# Reshaping a minibinder against a hagfish peptidyl-tRNA hydrolase

The target is the mitochondrial-like peptidyl-tRNA hydrolase 2 of Myxine glutinosa, or possibly one domain of it.

Target sequence: MVIRTIDMASTIRAREDGEEKLVLVVRSDLGMRKGKVAAQCAHAAVSAYKRAALHNAEGLQRWEHRGQPKEVLRAQDEKALSYLLTHARILGLQVSPVDDTLRTLIAPGSCTVLGIGPGAAGIIDIVTGHLNRY

Starting binder: SSKLKLSKEELEKKAKAVERWVNRHFFGDDDDDDDDDDDTDDDAADDEEVIIMALDFILYLLSN

Here is the predicted structure of the unmutated complex.
């Protein structure tokens, strides 16, 4: 049953209860040192914040009131990040890839960190709940 | 925290300040110093925690 599988009731309750979170997904195949990972995550988080202020101010406010819950997860490579980005967008989540990996765009550049949210934790879990913590 | 959101201009100012803080803390002079003053070896469980603490700080700056 799609409703059972999607956790539709959980998604609705999370939105109504204001359970939002921000997820930062880091590529593990680049071997970035922890300082660089932190900086890339910071850029993604700033971008996600700015995007939410423009497009989901109420969700941003709830997320802030709940203490800005966040998670840092890892993905194997760029293909995994691409899949996560596409999946999150299909579900209506805001996505914030790190911009400094994009170039003049005849072809899209590589993404090193992907920000998802802030948004309903239940919906974000559909996209990222299987990932290992960083 | 205020229910009023920052104006677009104020948010851009704060974002620039946060980017400057990130550059100073994670890329600039911090990267020049060896970051392992600890006399212990590996502590891999702390990597996520360090990143989360940094994110907590920068997001707090943006929201305030």
């Amino acid at each position: 049953m799609v409703i059972r599988t999607i956790d539709m009731a959980s998604t609705i309750r999370a939105r109504e209860d204001g359970e939002e979170k921000l997820v930062l997904v880091v590529r593990s195949d680049l071997g970035m040192r922890k300082g660089k990972v932190a900086a890339q995550c910071a850029h993604a988080a700033v971008s996600a914040y700015k995007r939410a202020a423009l497009h989901n101010a109420e969700g941003l406010q709830r997320w802030e009131h709940r203490g800005q819950p966040k998670e840092v997860l890892r993905a194997q490579d760029e293909k995994a990040l691409s899949y996560l980005l596409t999946h999150a967008r299909i579900l209506g989540l805001q996505v914030s890839p790190v911009d400094d990996t994009l170039r003049t765009l005849i072809a899209p550049g590589s993404c090193t960190v992907l920000g998802i949210g802030p948004g309903a934790a239940g919906i974000i879990d559909i996209v990222t709940g299987h990932l290992n913590r960083y | 925290s205020s229910k009023l959101k920052l104006s677009k201009e104020e948010l851009e100012k704060k974002a620039k300040a946060v980017e400057r803080w990130v550059n100073r803390h994670f890329f600039g002079d911090d990267d020049d110093d060896d970051d392992d003053d600890d006399d212990t070896d590996d502590d891999a469980a702390d990597d996520e925690e360090v990143i989360i603490m940094a994110l907590d700080f920068i997001l707090y700056l943006l929201s305030n």

The 64-residue binder has two helices joined by an aspartate-rich loop. Its second helix lays Ile51, Leu55, Ile58, Leu59 and Leu62 along the target helix running from Lys34 to Lys50, while its Asp47 and Asp56 form salt bridges with target Lys34 and Lys70. The first helix adds contacts through Leu11, Val22, Phe26 and Phe27.

Every structure here, and every gain, loss or lack of change, is computed rather than measured. All mutations are in the binder, and each mutant is compared with its parent, the best design so far.

## L62V

Binder Leu62 rests against target Val46 and Tyr49. With L62V, predicted binding falls relative to the parent. The mutant cannot be placed reliably on the target. Valine may be too short to reach both partners, and its β-branched side chain is less suited to a helix.

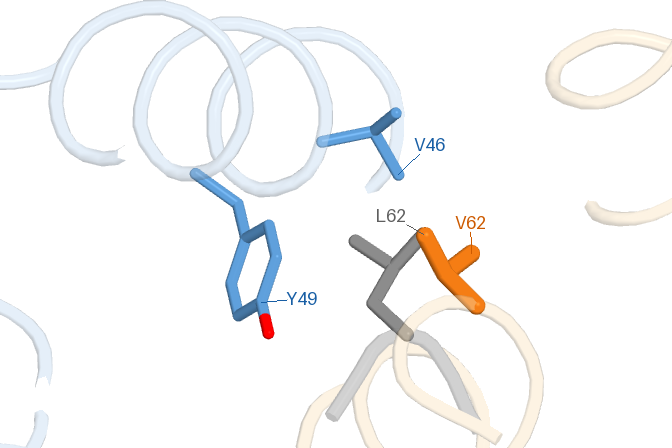
L62V beside target Val46 and Tyr49, with the old side chain gray, the new one orange and target residues blue. Dashes in these pictures mark polar contacts in a single prediction; the discussion ignores those that don't recur across predictions.

## A15M and D39E

Binder Ala15 only grazes target Val46 and Lys50, and Asp39, in the loop, has no lasting contact. With both mutations, modelled binding improves, and this mutant becomes the parent.

Met15 packs against target Ala42, His43 and Val46, while Glu39 remains free. The binder also shifts: its Leu11 trades target Tyr49 and Lys50 for Val46, its Glu19 meets Gly35 and Lys36, and its Val22 leaves Ala39. Methionine plausibly fills space that alanine left empty, though neither mutation is tested alone.

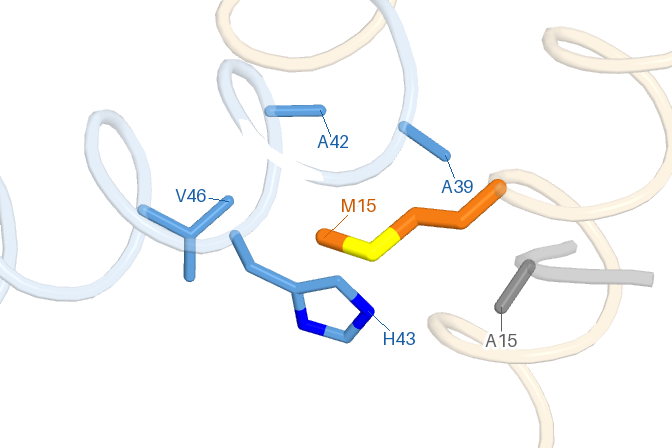
A15M near target Ala39, Ala42, His43 and Val46, with the old binder overlaid on the new pose.

## I51L

Binder Ile51 sits against target Ala38, Cys41 and Val72. According to the prediction, I51L makes the binder much worse at holding the target, and no dependable pose emerges. Leucine matches isoleucine in size but branches one carbon farther out, so this site appears to select for shape.

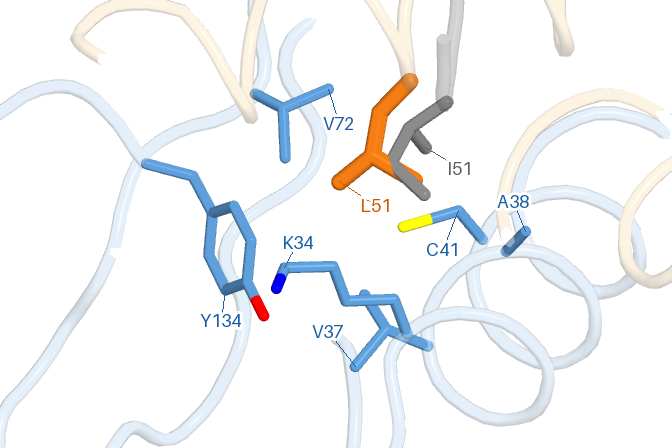
I51L among target residues including Ala38, Cys41 and Val72.

## E12W

Binder Glu12 brushes target His43. Once E12W is in the sequence, expected affinity is lower. Trp12 makes only glancing contact with target Thr101, so the large ring probably finds nowhere to bury itself.

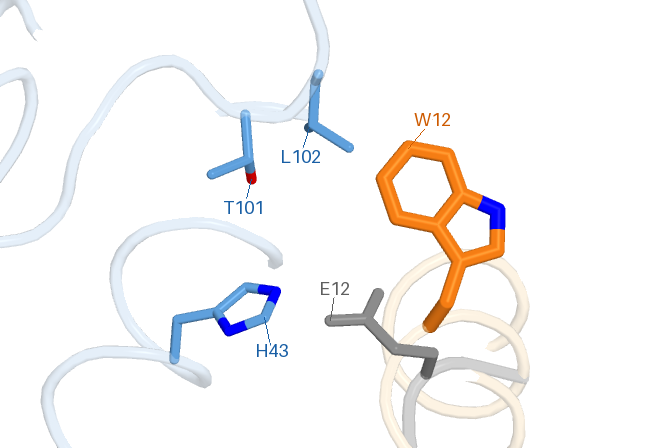
E12W near target His43, Thr101 and Leu102.

## I51T

The parent retains Ile51 against target Ala38, Cys41 and Val72. I51T sends predicted binding sharply down and leaves the pose uncertain. Threonine keeps the β-branch but is smaller and polar. Together with I51L, this suggests that the site needs both isoleucine's shape and its nonpolar bulk.

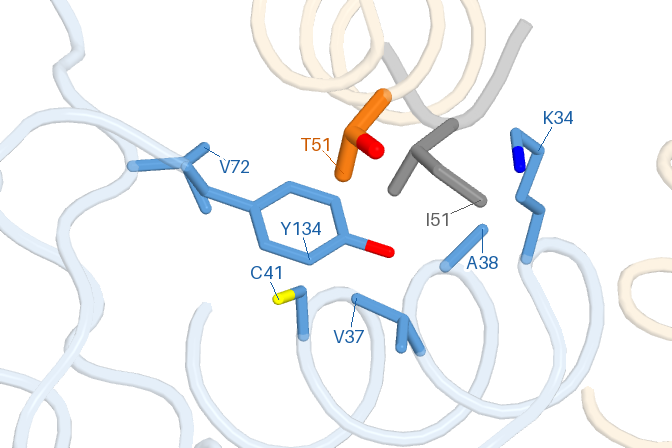
I51T among target residues including Ala38, Cys41 and Val72.

## E19Q and E48Q

Binder Glu19 lies against target Gly35 and Lys36. Binder Glu48 touches target Val72, hydrogen-bonds to its backbone and forms a salt bridge with Arg133. With both converted to glutamine, modelled binding deteriorates greatly, and no convincing complex forms. Removing two negative charges beside basic target residues may be responsible, but this pair cannot show which matters more.

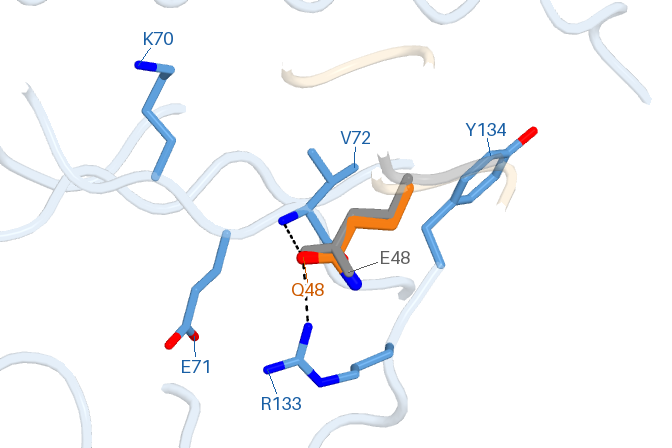
E48Q near target residues including Val72 and Arg133.

## E19K

Here the only change is at binder Glu19, the neighbor of target Gly35 and Lys36. The prediction is that E19K makes the binder far poorer at holding the target, with no trustworthy placement. Lysine could be repelled by Lys36. Both mutants that remove this negative charge fare badly, consistent with an electrostatic role.

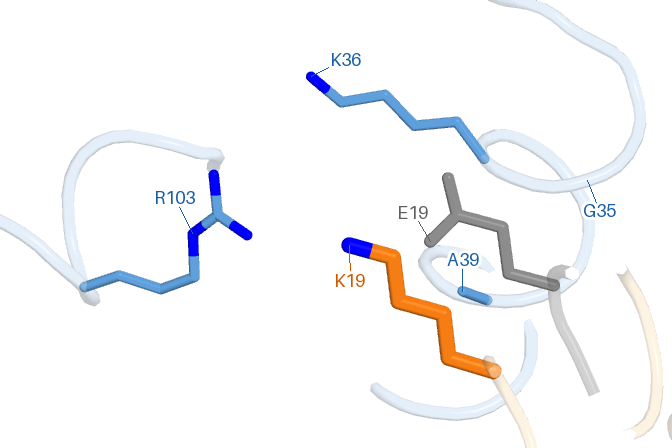
E19K near target Gly35, Lys36, Ala39 and Arg103.

## D38E and S63Q

Binder Asp38 has no persistent partner, and in this parent Ser63 just reaches target Tyr49. With both mutations in place, affinity is expected to be higher, and the pair is carried forward.

Gln63 packs against target Tyr49 and hydrogen-bonds to both it and Glu64, while binder Leu59 gains contact with target Val46. Glu38 stays unengaged. Glutamine's longer reach is the likelier explanation, although the loop mutation may contribute.

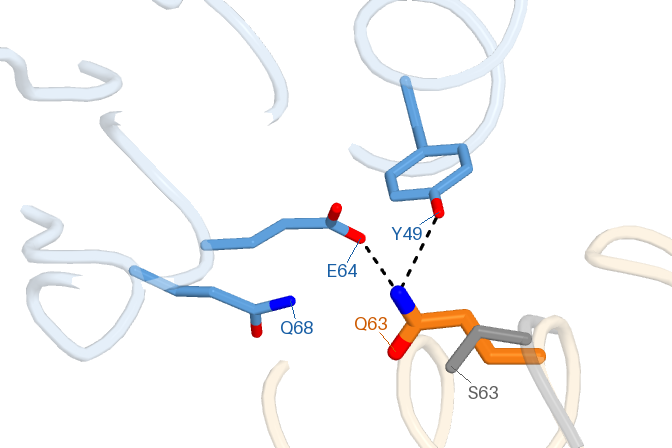
S63Q beside target Tyr49, Glu64 and Gln68.

## A54V and I58D

Binder Ala54 skims target Ala38, and Ile58 packs against target Ala42. The double mutation brings predicted binding far below the parent's, and the pose becomes unreliable. Aspartate would press a charge against a methyl group, while valine may crowd the adjoining helices. Either could account for the loss.

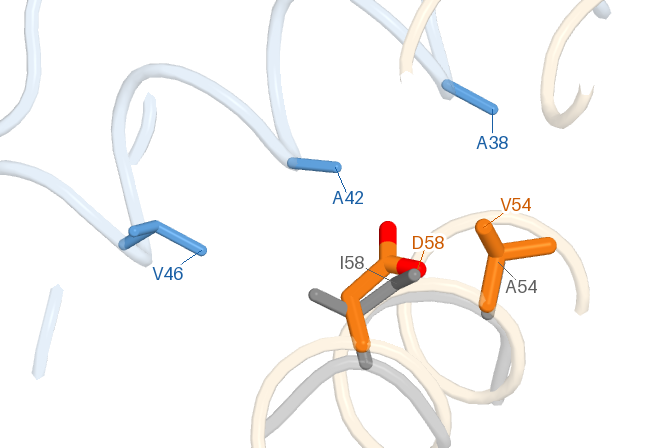
I58D and A54V facing target Ala38, Ala42 and Val46.

## V18A

Binder Val18 touches target Ala38 only lightly. With V18A, computed binding deteriorates markedly. Ala18 has no steady contact, and the first helix rearranges its hold: binder Leu11, Glu19 and Val22 lose target Val46, Gly35 and Lys34, respectively. New contacts, including a salt bridge from binder Asp29 to target Arg33, do not compensate. Valine may help position this helix.

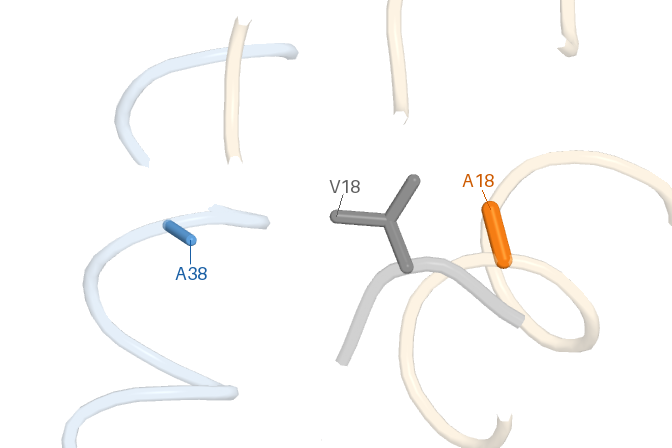
V18A beside target Ala38.

## Q63M

Binder Gln63 packs on target Tyr49 and hydrogen-bonds to Tyr49 and Glu64. In the prediction, Q63M leaves the binder much less able to hold the target. Met63 keeps the packing but loses both hydrogen bonds, and binder Val22, Phe27 and Leu59 each lose a contact. Since the two side chains are similar in length, the amide seems to be what counts.

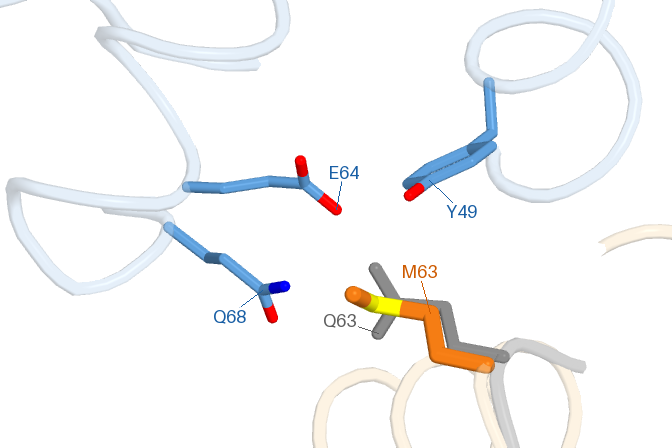
Q63M beside target Tyr49, Glu64 and Gln68.

## V18Y and V22T

Binder Val18 lies at the edge of target Ala38, while Val22 covers target Lys34, Gly35 and Ala38. Once both are replaced, expected affinity is far lower, and the binder has no well-defined position. Tyrosine may be too large for this close approach, and threonine brings a hydroxyl into nonpolar packing. Their effects cannot be separated.

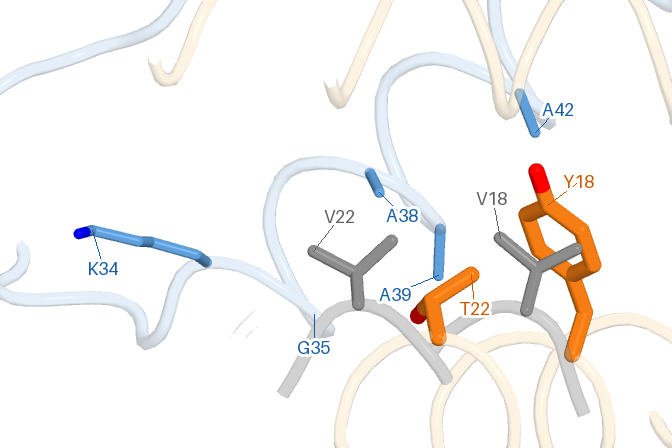
V22T and V18Y near target residues including Lys34, Gly35 and Ala38.

## V22M and L59Y

Binder Val22 contacts target Lys34, Gly35 and Ala38, and Leu59 contacts target Ala45, Val46 and Tyr49. These mutations drive predicted binding steeply down, without a credible pose. Both enlarge side chains that already meet the target, so crowding at either site is plausible.

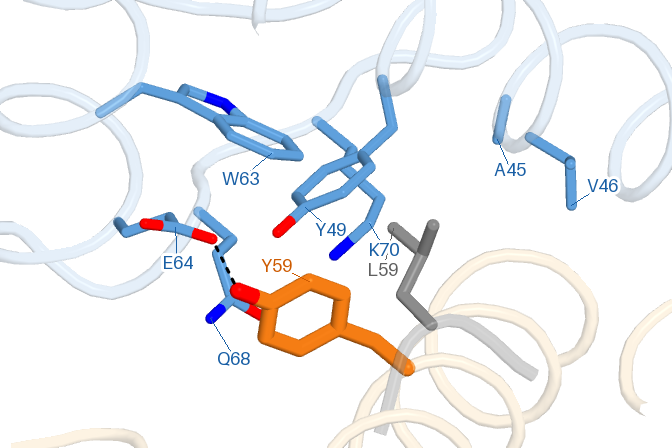
L59Y among target residues including Ala45, Val46, Tyr49 and Trp63.

## F27Y

Binder Phe27 leans on target Arg33. With F27Y, modelled binding improves over the parent, and the mutant takes its place. Tyr27 preserves that packing and adds a hydrogen bond to the backbone of target Lys34. The only new group is a hydroxyl, so this bond probably explains the gain.

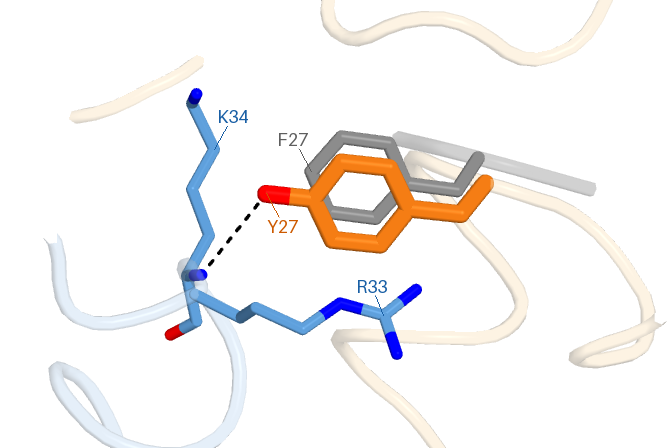
F27Y beside target Arg33 and Lys34.

## S2R and E48Q

Binder Ser2 has no regular contact, while Glu48 engages target Val72 and Arg133. According to the prediction, the two mutations make the binder about as good at holding the target as the parent, which is retained.

Arg2 remains free. Gln48 keeps the packing and backbone hydrogen bond with Val72, and binder Asp46 takes over the salt bridge to Arg133. This tolerance points toward E19Q as the main trouble in the earlier pair, although the parent has since changed.

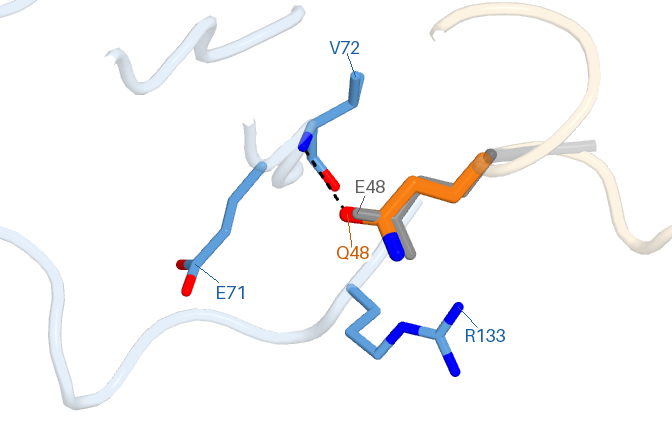
E48Q near target Glu71, Val72 and Arg133.

## E12L and L59F

Binder Glu12 grazes target His43, and Leu59 now rests on target Ala45 and Tyr49. With both mutations present, affinity is predicted to be much lower.

Leu12 makes no steady contact. Phe59 keeps leucine's partners and adds target Trp63 and Lys70, but binder Leu4, Phe26 and Tyr27 each lose a contact. The ring may disturb the overall fit, as tyrosine might have done. However, an earlier hydrophobic replacement of Glu12 was also unfavorable, so both mutations are suspect.

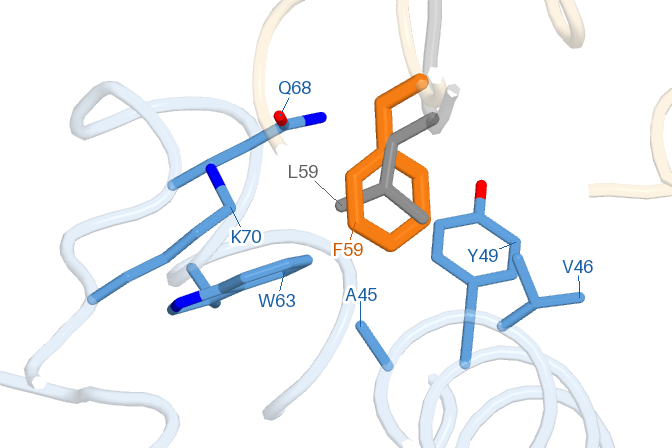
L59F among target residues including Ala45, Tyr49, Trp63 and Lys70.

## V22Q and Y27E

Binder Val22 packs on target Lys34, Gly35 and Ala38, while Tyr27 lies against Arg33 and bonds to the Lys34 backbone. The pair takes computed binding well below the parent's, and the placement is doubtful. Glutamate might attract Arg33, but it sacrifices the ring and its hydroxyl, while glutamine replaces a compact nonpolar group. Either loss could matter.

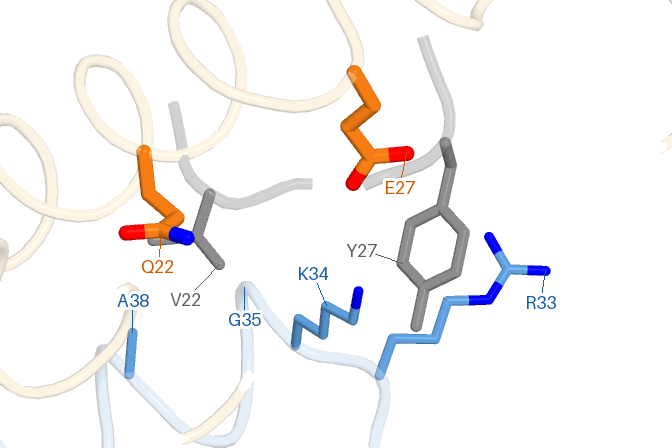
V22Q and Y27E near target Arg33, Lys34, Gly35 and Ala38.

## D47N and A54L

Binder Asp47 packs on target Lys34 and Tyr134 and forms a salt bridge with the lysine. Binder Ala54 lightly touches target Ala38. With both changed, modelled binding deteriorates severely.

Asn47 keeps the packing but loses the bridge. Leu54 packs on Ala38, and binder Leu59 reaches target Trp63. The lost charge could outweigh these additions, or leucine could be wedging the helices apart.

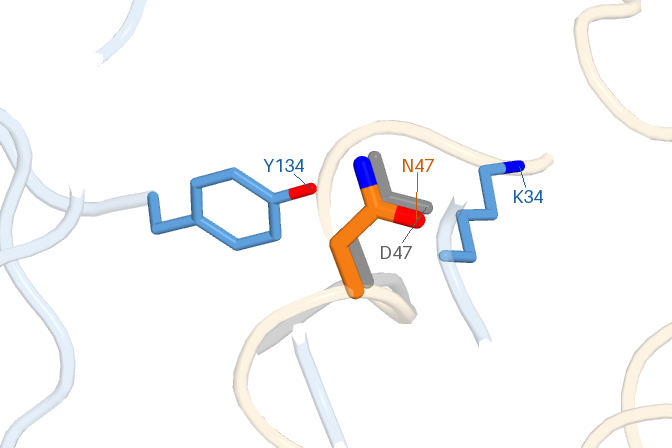
D47N beside target Lys34 and Tyr134.

## S2R

Binder Ser2, near the amino terminus, has no steady partner. S2R alone is predicted to make the binder no better or worse at holding the target, so the parent stays. Arg2 is likewise unengaged, and binder Leu4 loses target Lys50 at no evident cost. This neutrality suggests that E48Q was also roughly neutral when paired with it.

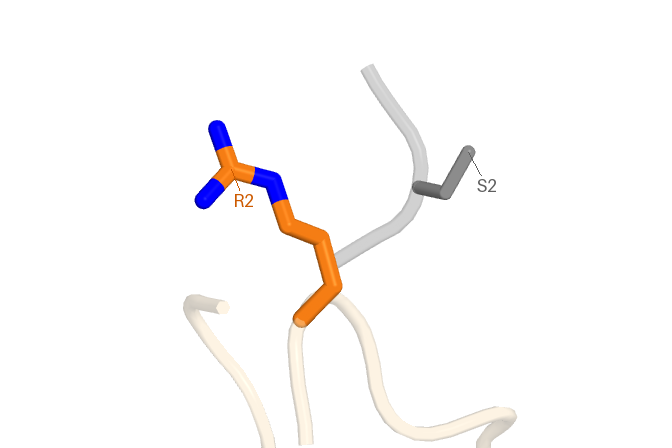
S2R with the old binder overlaid on the new pose, and no target residue near enough to draw.

## The design with A15M, F27Y, D38E, D39E and S63Q

The best design carries these five mutations. It is predicted to bind far better than the starting design, and its interface is modelled with confidence. In this complex, binder Glu39 also forms a salt bridge with target Lys34.

Final binder: SSKLKLSKEELEKKMKAVERWVNRHFYGDDDDDDDDDEETDDDAADDEEVIIMALDFILYLLQN

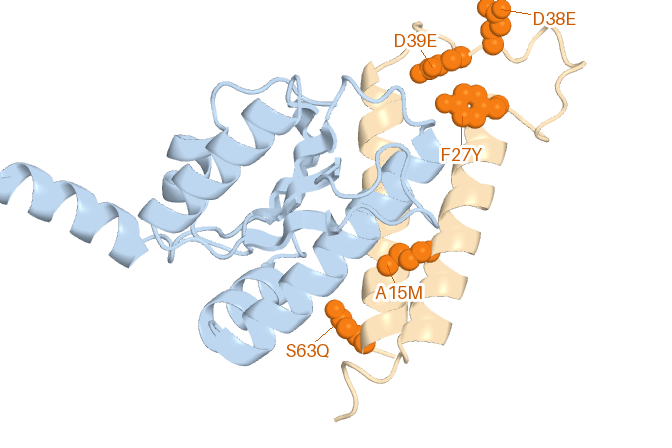
The whole final complex, with the target pale blue, the binder pale orange and side chains that differ from the start as orange spheres.

## What this target wants from a binder

The predictions favor closely fitted aliphatic side chains along the target helix. Binder position 51 prefers isoleucine against target Ala38, Cys41 and Val72, position 62 prefers leucine to valine, and position 18 prefers valine to alanine. Met15, Val22, Ala54, Ile58 and Leu59 also belong to the favored arrangement, though their evidence comes from paired mutations. Leu55 is central but untested.

Around this core, the predictions favor specific polar partners: binder Tyr27 for the backbone of target Lys34, Gln63 for target Tyr49 and Glu64, Glu19 beside target Lys36, and probably Asp47 opposite target Lys34. Position 48 appears to accept glutamate or glutamine, and position 2 either serine or arginine.

They disfavor a positive charge at binder position 19, hydrophobic replacements at 12 and 63, and polar groups in the nonpolar core. Extra bulk at 22, 54 or 59 appears only in poorer mutants, even when it adds contacts.